The target is a sigma-70 family RNA polymerase sigma factor.

Target sequence: MTNRHESSAEPPPRPGEPAEVPLEFTAFCELHRPRYLSYARVWLTEHSAAAVAVQQAFAEIAVHWRELMGSSNPTAHAWEILRGTVADHTRQATPAPDRHPADDDLAILHYVVGLAAPEIADVIGTDAASVAGRLRRTMLREASGW

Starting minibinder: LSESDEELLYFASIVKMIVESPNIGKERKREIIDKFERKVKREAKDPELLKYLDEIVEKFKEKVEKQ

The predicted pose of the binder on its target:
């Protein structure tokens, strides 16, 4: 009567690790995985490398899950973990002069990934008006520089 | 310039940053340049801007192929 476990490919957890993750964490990962992966693929050429970076970020989020969920902005904290993990994997060059690194990520999410401002806000843990304002300000500055 | 044209110039600055990055592979850079080129052709309103951005696209392609 235990044949349902035969389809699981997951290895058993190590001693001292939780045997199961909270349902809330699983839902968080499923919600964010497609957009996190799309962002990571900008920086990491191989699709499998992008997937590894995202999985590593989720593993770190899992380690800090209780602290993160007690914070004032769990989504923003998780996004910063993903940004840092992708940067570690890419060894990203120094930011270009005249740019704020966070604003570069907003523009990447918008122009390269193709997300609208409300979708970006959901990914990075802020409100759509803030995203729209930051995109517009940076657009006006950068367009004038040409 | 129209707001659409200003958006294209901003996108151009993002593509430039990507092309200049040592950490992004050539195939990914080509894909992003192609996406930008399609958006330029679809949305540019000012004929002089279109010509300028077409030239910028070719410079981006040349730079990537020399890497």
């Amino acid at each position: 009567m235990t044949n349902r476990h035969e389809s699981s490919a997951e290895p058993p957890p190590r001693p001292g690790e939780p045997a199961e993750v909270p349902l809330e964490f699983t839902a968080f990962c499923e919600l964010h995985r497609p957009r996190y992966l799309s962002y990571a693929r900008v920086w990491l050429t191989e699709h499998s490398a992008a997937a590894v970076a995202v999985q590593q970020a989720f593993a770190e989020i899992a380690v800090h899950w209780r602290e993160l969920m007690g914070s004032s902005n769990p989504t923003a904290h998780a996004w910063e973990i993903l940004r840092g993990t992708v940067a570690d994997h890419t060894r990203q060059a120094t930011p270009a002069p005249d740019r704020h690194p966070a604003d570069d990520d907003l523009a990447i999410l918008h122009y390269v990934v193709g997300l609208a401002a409300p979708e970006i806000a959901d990914v990075i843990g802020t409100d759509a008006a803030s995203v729209a304002g930051r995109l517009r300000r940076t657009m006006l500055r950068e367009a004038s520089g040409w | 310039l129209s707001e659409s044209d200003e958006e294209l110039l901003y996108f151009a600055s993002i593509v430039k940053m990507i092309v200049e990055s040592p950490n992004i592979g050539k195939e990914r850079k080509r894909e992003i340049i192609d996406k930008f080129e399609r958006k330029v052709k679809r949305e540019a309103k000012d004929p002089e801007l279109l010509k300028y951005l077409d030239e910028i696209v070719e410079k981006f392609k040349e730079k990537v192929e020399k890497q």

Every structure and binding effect described here was predicted by computation, not measured.

The first design combined A12V, I14V and K35E. In the starting binder, A12 lay against target W146, I14 touched target A107, and K35 hydrogen-bonded to the backbone of target V112. Set against this baseline, the variant's predicted binding was inferior, and it was dropped. It could not be placed reliably on the target. Losing the lysine's hydrogen-bond donor may have mattered, but so may either valine.

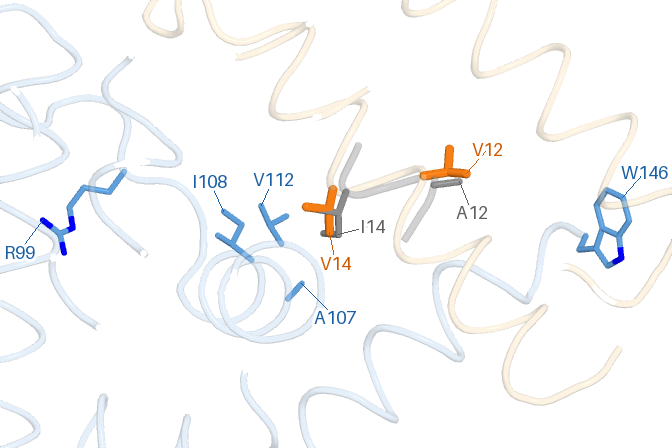
Binder replacements I14V and A12V near target A107, I108 and W146, with old side chains in gray, new ones in orange and target residues in blue. These views use one predicted model apiece and draw its polar contacts as dashes; the text follows the consensus of the predictions, so the two can differ.

Next came A12F, S13V and I32R. Binder A12 and S13 both met target W146, while I32 rested on target V112. The computed verdict was reduced binding, with no dependable pose. Crowding beside the tryptophan and a charge placed against the valine were both plausible causes.

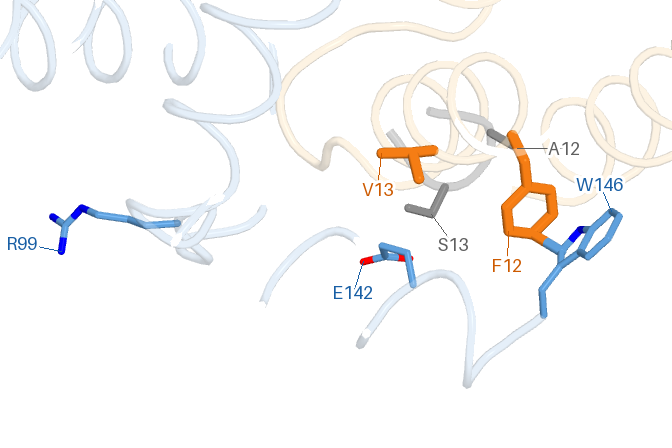
S13V and A12F with target R99, E142 and W146.

E7Q altered a first-helix glutamate that lay against target M139. Predicted affinity was compromised, and the binder's position became uncertain. Glutamine is nearly the same size as glutamate, so the charge may have been useful, although contact with a methionine did not explain why.

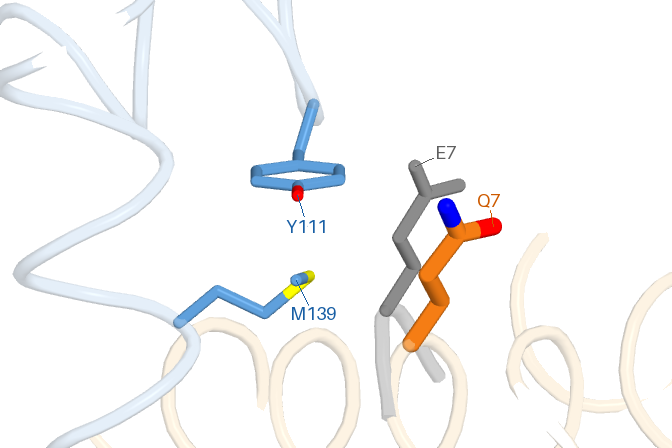
E7Q with target Y111 and M139.

A12T was evaluated alone, replacing the binder methyl group that touched target W146. The computational call was unfavorable, and no convincing complex emerged. Threonine's branched side chain may have fitted poorly beside the indole ring, and it also suits a helix less well than alanine.

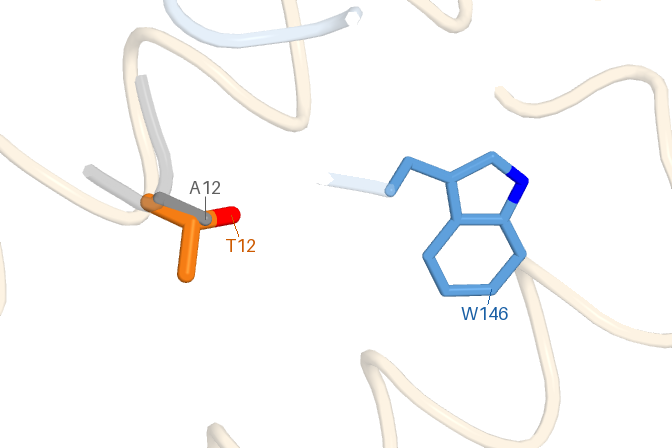
A12T beside target W146.

Another design joined E7K, I24V and R28P. Binder E7 touched target M139, loop residue I24 leaned on target W43, and R28 sat near the similarly charged target R41. Together the replacements were predicted to disfavor binding, and they left the pose unresolved. Any relief of charge repulsion may have been outweighed by a proline in the second helix, the reversed charge at position 7 or the shorter side chain at 24.

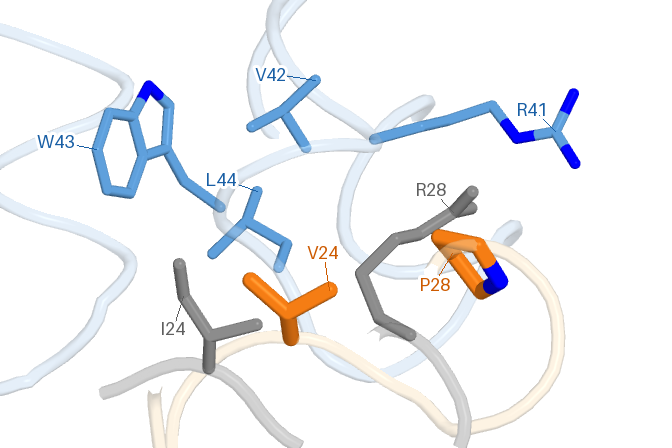
R28P and I24V with target R41, V42, W43 and L44.

F36Y added a hydroxyl to a second-helix residue that had no lasting contact with the target. By the model's reckoning, the variant was a stronger binder, and it became the baseline. Y36 also stayed clear of the target, so direct contacts did not explain the gain. An effect on the binder's own fold was possible.

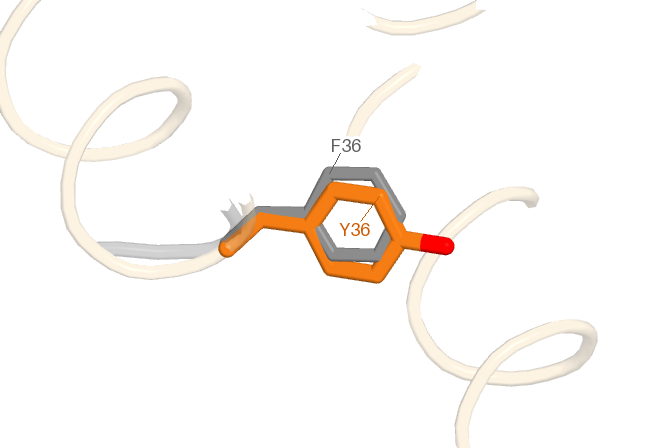
F36Y, with no target residue near enough to be drawn.

A12Q and V15A were then introduced together. Binder A12 adjoined target W146, whereas V15 made no regular target contact. Predicted binding was far inferior to the baseline's, and no trustworthy pose was found. Glutamine may have disturbed the tryptophan contact, or the smaller residue at 15 may have loosened the binder's core.

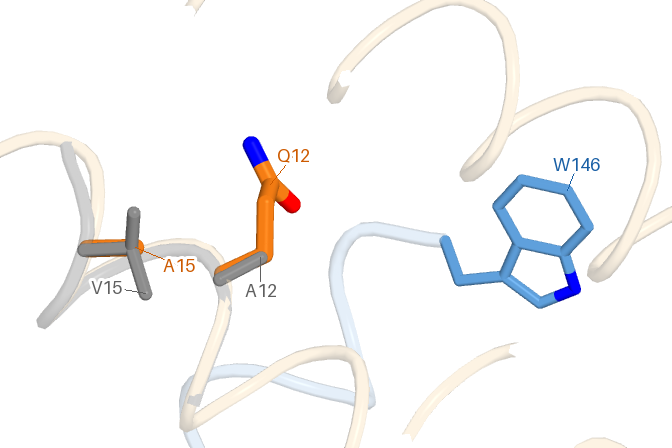
A12Q and V15A with target W146.

A12S put a small polar side chain in place of the alanine touching target W146. The modelled verdict was reduced binding. S12 no longer held the tryptophan, which gained contacts with binder L1 and L49 but lost its backbone hydrogen bond with L9. Binder K35 gained a hydrogen bond to the backbone of target Y111, while M17 parted from target D104. Smallness alone seemed insufficient at position 12, and alanine's nonpolar character probably helped seat the ring.

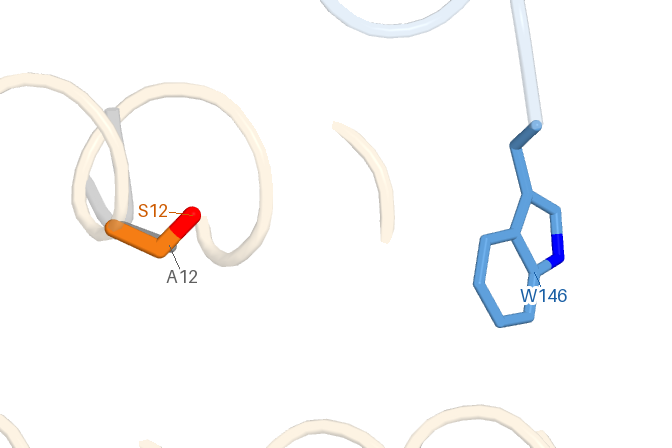
A12S beside target W146.

The following design paired I14K with N23D. Binder I14 contacted target A107, and N23 lay against target T90 and hydrogen-bonded to its backbone. Computed affinity was severely compromised, with no reliable placement. Lysine brought charge to a nonpolar contact, and aspartate lacked asparagine's side-chain donor, so either could have contributed.

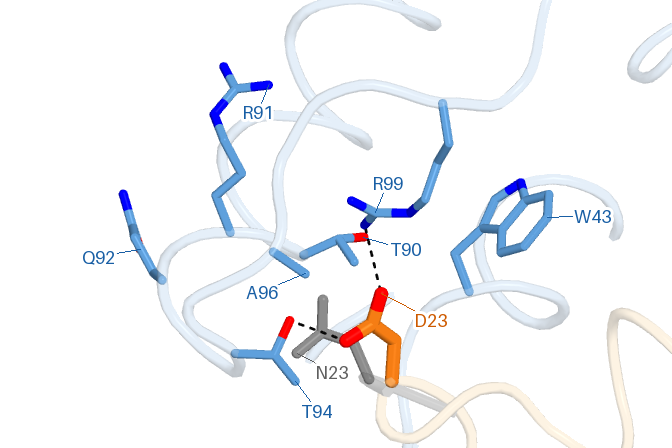
N23D with target residues including W43, T90, R91 and R99.

E3G and F11Y were evaluated together. Binder E3 formed a salt bridge with target R136, and F11 lay against target Y111. The predicted effect was about neutral, and the baseline was kept. G3 gave up the salt bridge and only grazed target M139. Y11 preserved the aromatic contact and hydrogen-bonded to the backbone of Y111, while binder E7 and K35 also gained hydrogen bonds to that residue. The gains may have offset the loss, or neither may have mattered much.

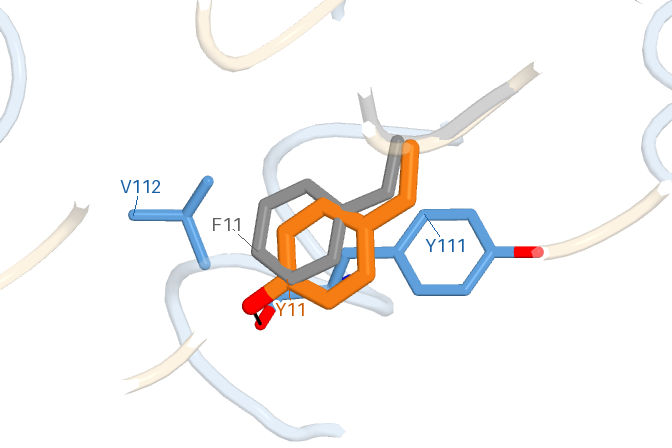
F11Y with target Y111 and V112.

I56F enlarged a third-helix residue that touched target W146 in the baseline. The replacement was predicted to disfavor binding strongly. F56 still reached the tryptophan, so loss of that contact was not the explanation. The rigid ring may have strained the packing around W146 or between the binder's helices.

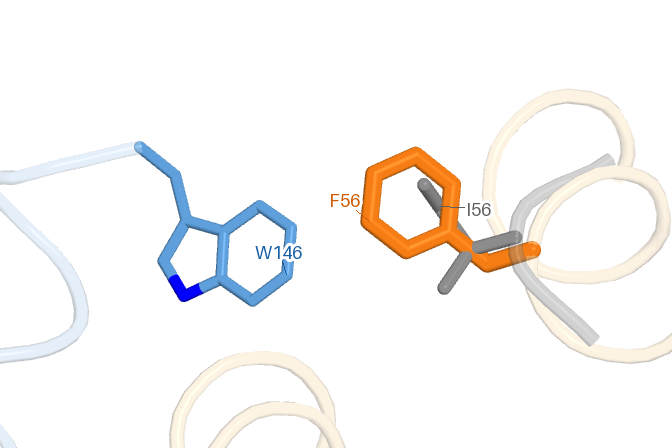
I56F beside target W146.

A12L placed a larger nonpolar residue where the binder's alanine met target W146. By the model's reckoning, this was a much weaker binder, without a credible pose. Taken with the serine and threonine results, it suggested a site with room for little more than a methyl group and a dislike of polarity.

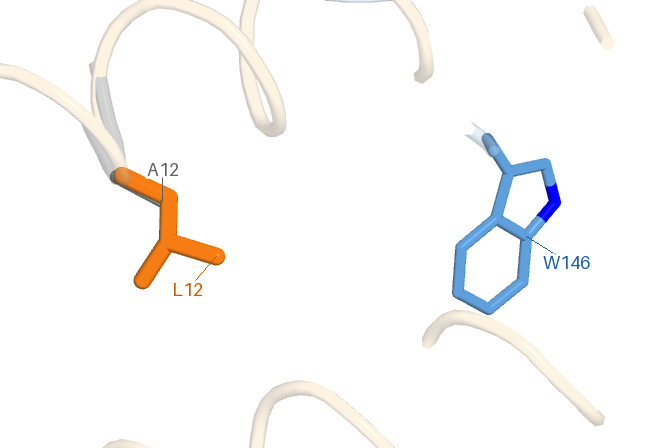
A12L beside target W146.

E7Q returned in combination with F11I. In the baseline, binder E7 touched target Y111 and M139, and F11 also met Y111. Modelled binding was far inferior, and the complex was poorly defined. E7Q had already been unfavorable alone in the starting binder. Removing the aromatic ring may have added to the damage, but F11I was not examined separately.

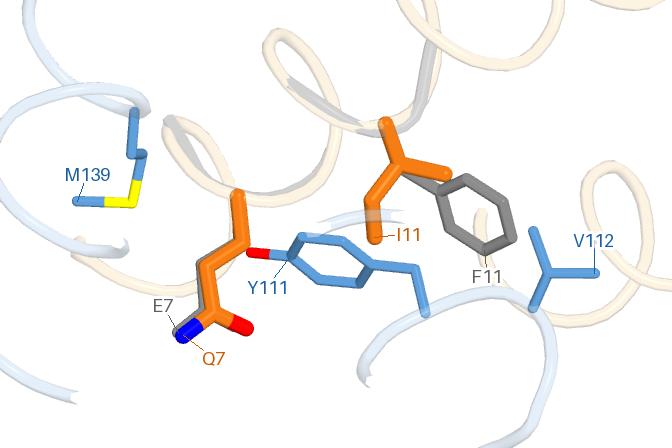
E7Q and F11I with target Y111, V112 and M139, the variant overlaid on the earlier design's pose.

E20D and L53M changed residues in the binder's first and third helices, neither in steady contact with the target. The computed verdict was greatly improved binding, and both entered the baseline. The new side chains also made no sustained target contact, but binder Y10 now reached target L135. An adjustment within the helical bundle may have seated Y10 better, though that hardly explained so large a gain, and neither replacement could be credited alone.

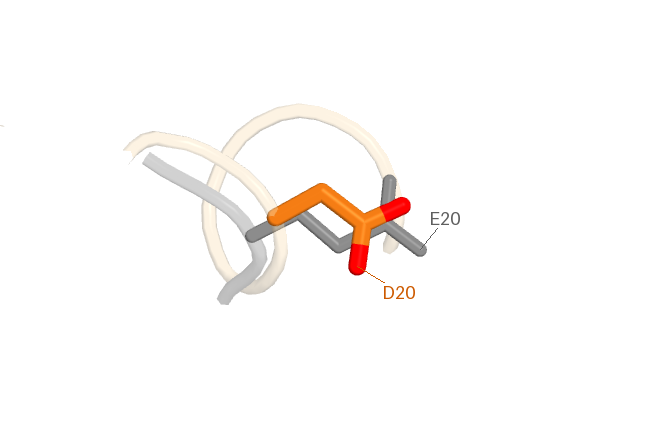
E20D, with no target residue within drawing range.

A further design combined A12Q, R28M and I56Q. Binder A12 and I56 both touched target W146, and R28 hydrogen-bonded to the backbone of target R41 despite their like charges. Predicted affinity fell sharply, and the baseline stood. Neither glutamine held W146, which shifted toward binder L1 and L49, and M28 only brushed R41. Binder L9 and G25 lost their backbone hydrogen bonds to target W146 and T45, respectively, and K35 left target V112. Both ends of the interface appeared to have loosened, plausibly through polar residues around the tryptophan and the loss of arginine's donor groups.

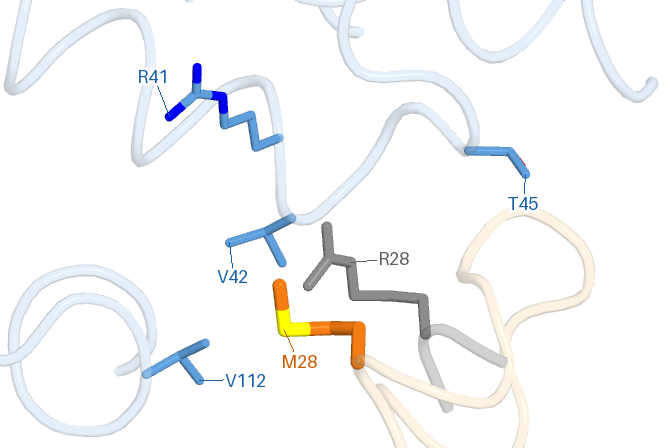
R28M with target R41, V42, T45 and V112.

E6D and L9V shortened two residues of the first helix. Binder E6 lay against target M139 and A143, while L9 touched target A143 and W146 and made a backbone hydrogen bond to the latter. The computational call was strongly unfavorable, and the pose could not be established. The shorter side chains may have fallen short of their partners, and both are poorer helix formers than those they replaced.

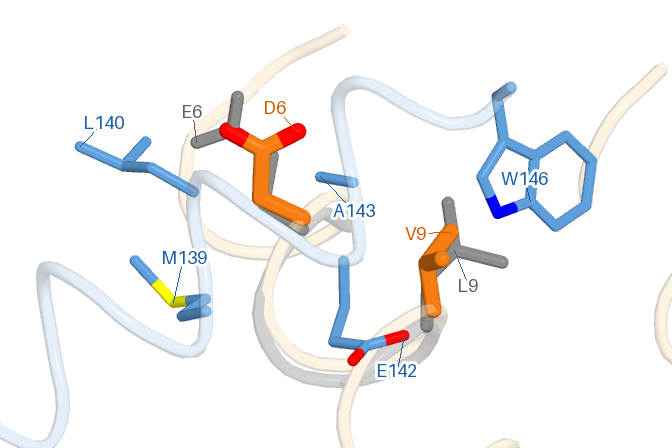
E6D and L9V with target M139, L140, E142, A143 and W146.

M17I, S21Q and N23G reworked the binder's first helix and the loop after it. M17 contacted target D104 and I108, S21 skimmed target W43, and N23 touched target T90 and hydrogen-bonded to its backbone. The combination was predicted to favor binding and was retained. I17 kept only the D104 contact, while binder I14 picked up I108. Q21 settled against W43 and hydrogen-bonded to the backbone of target A93, whereas G23 only grazed W43 and T90. Binder S13 also gained hydrogen bonds to target E142 and W146. Glutamine's longer reach may have supplied a new loop anchor in place of N23, although no replacement was isolated.

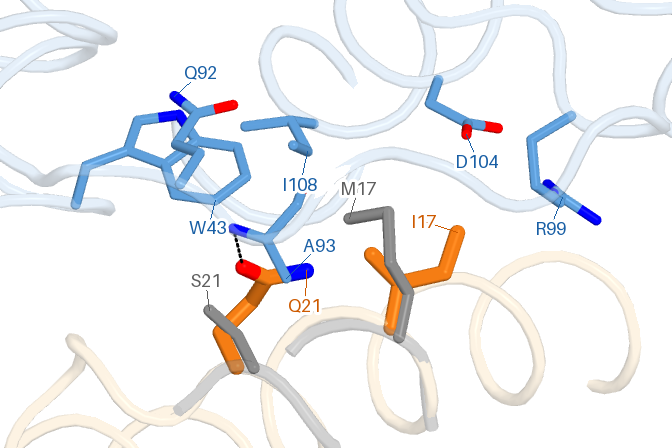
M17I and S21Q with target W43, A93, D104 and I108.

This last design was the best overall, carrying M17I, E20D, S21Q, N23G, F36Y and L53M. It was predicted to bind far better than the starting binder, and its interface was modelled with confidence.

Final minibinder: LSESDEELLYFASIVKIIVDQPGIGKERKREIIDKYERKVKREAKDPELLKYMDEIVEKFKEKVEKQ

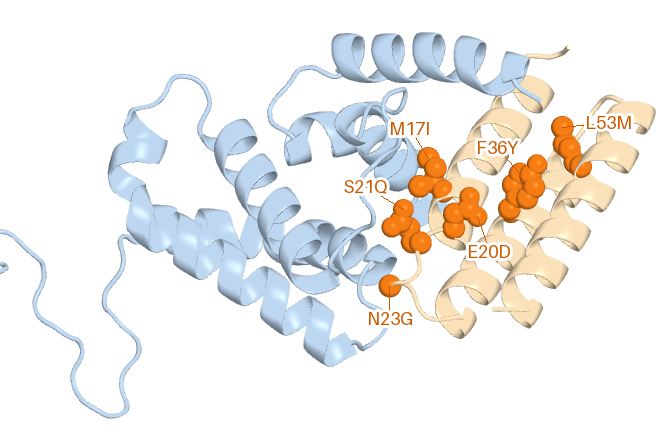
The final complex, with the target in pale blue, the binder in pale orange and side chains that differ from the start as orange spheres.

For this target, the predictions favored a close fit around W146, built from binder L9, A12, S13, Y52 and I56. The clearest preferences were alanine over serine, threonine or leucine at 12, and isoleucine over phenylalanine at 56. Along the first helix, they favored glutamate over glutamine at 7, and the best design kept E6 against target M139 and A143, Y10 across the surface from target A107 to E142, an aromatic residue at 11 against target Y111, and I14 against target A107 and I108.

At the other end, the favored arrangement had binder Q21 and I24 against target W43, G25 and R28 hydrogen-bonding around target R41 and T45, and I32 and K35 against target V112. Y36 and the D20/M53 pair were favored despite making no steady target contact. On less certain evidence from combined replacements, the predictions argued against shortening residues 6 and 9, charging the nonpolar positions 14 and 32, or removing R28 merely because it lay near another arginine.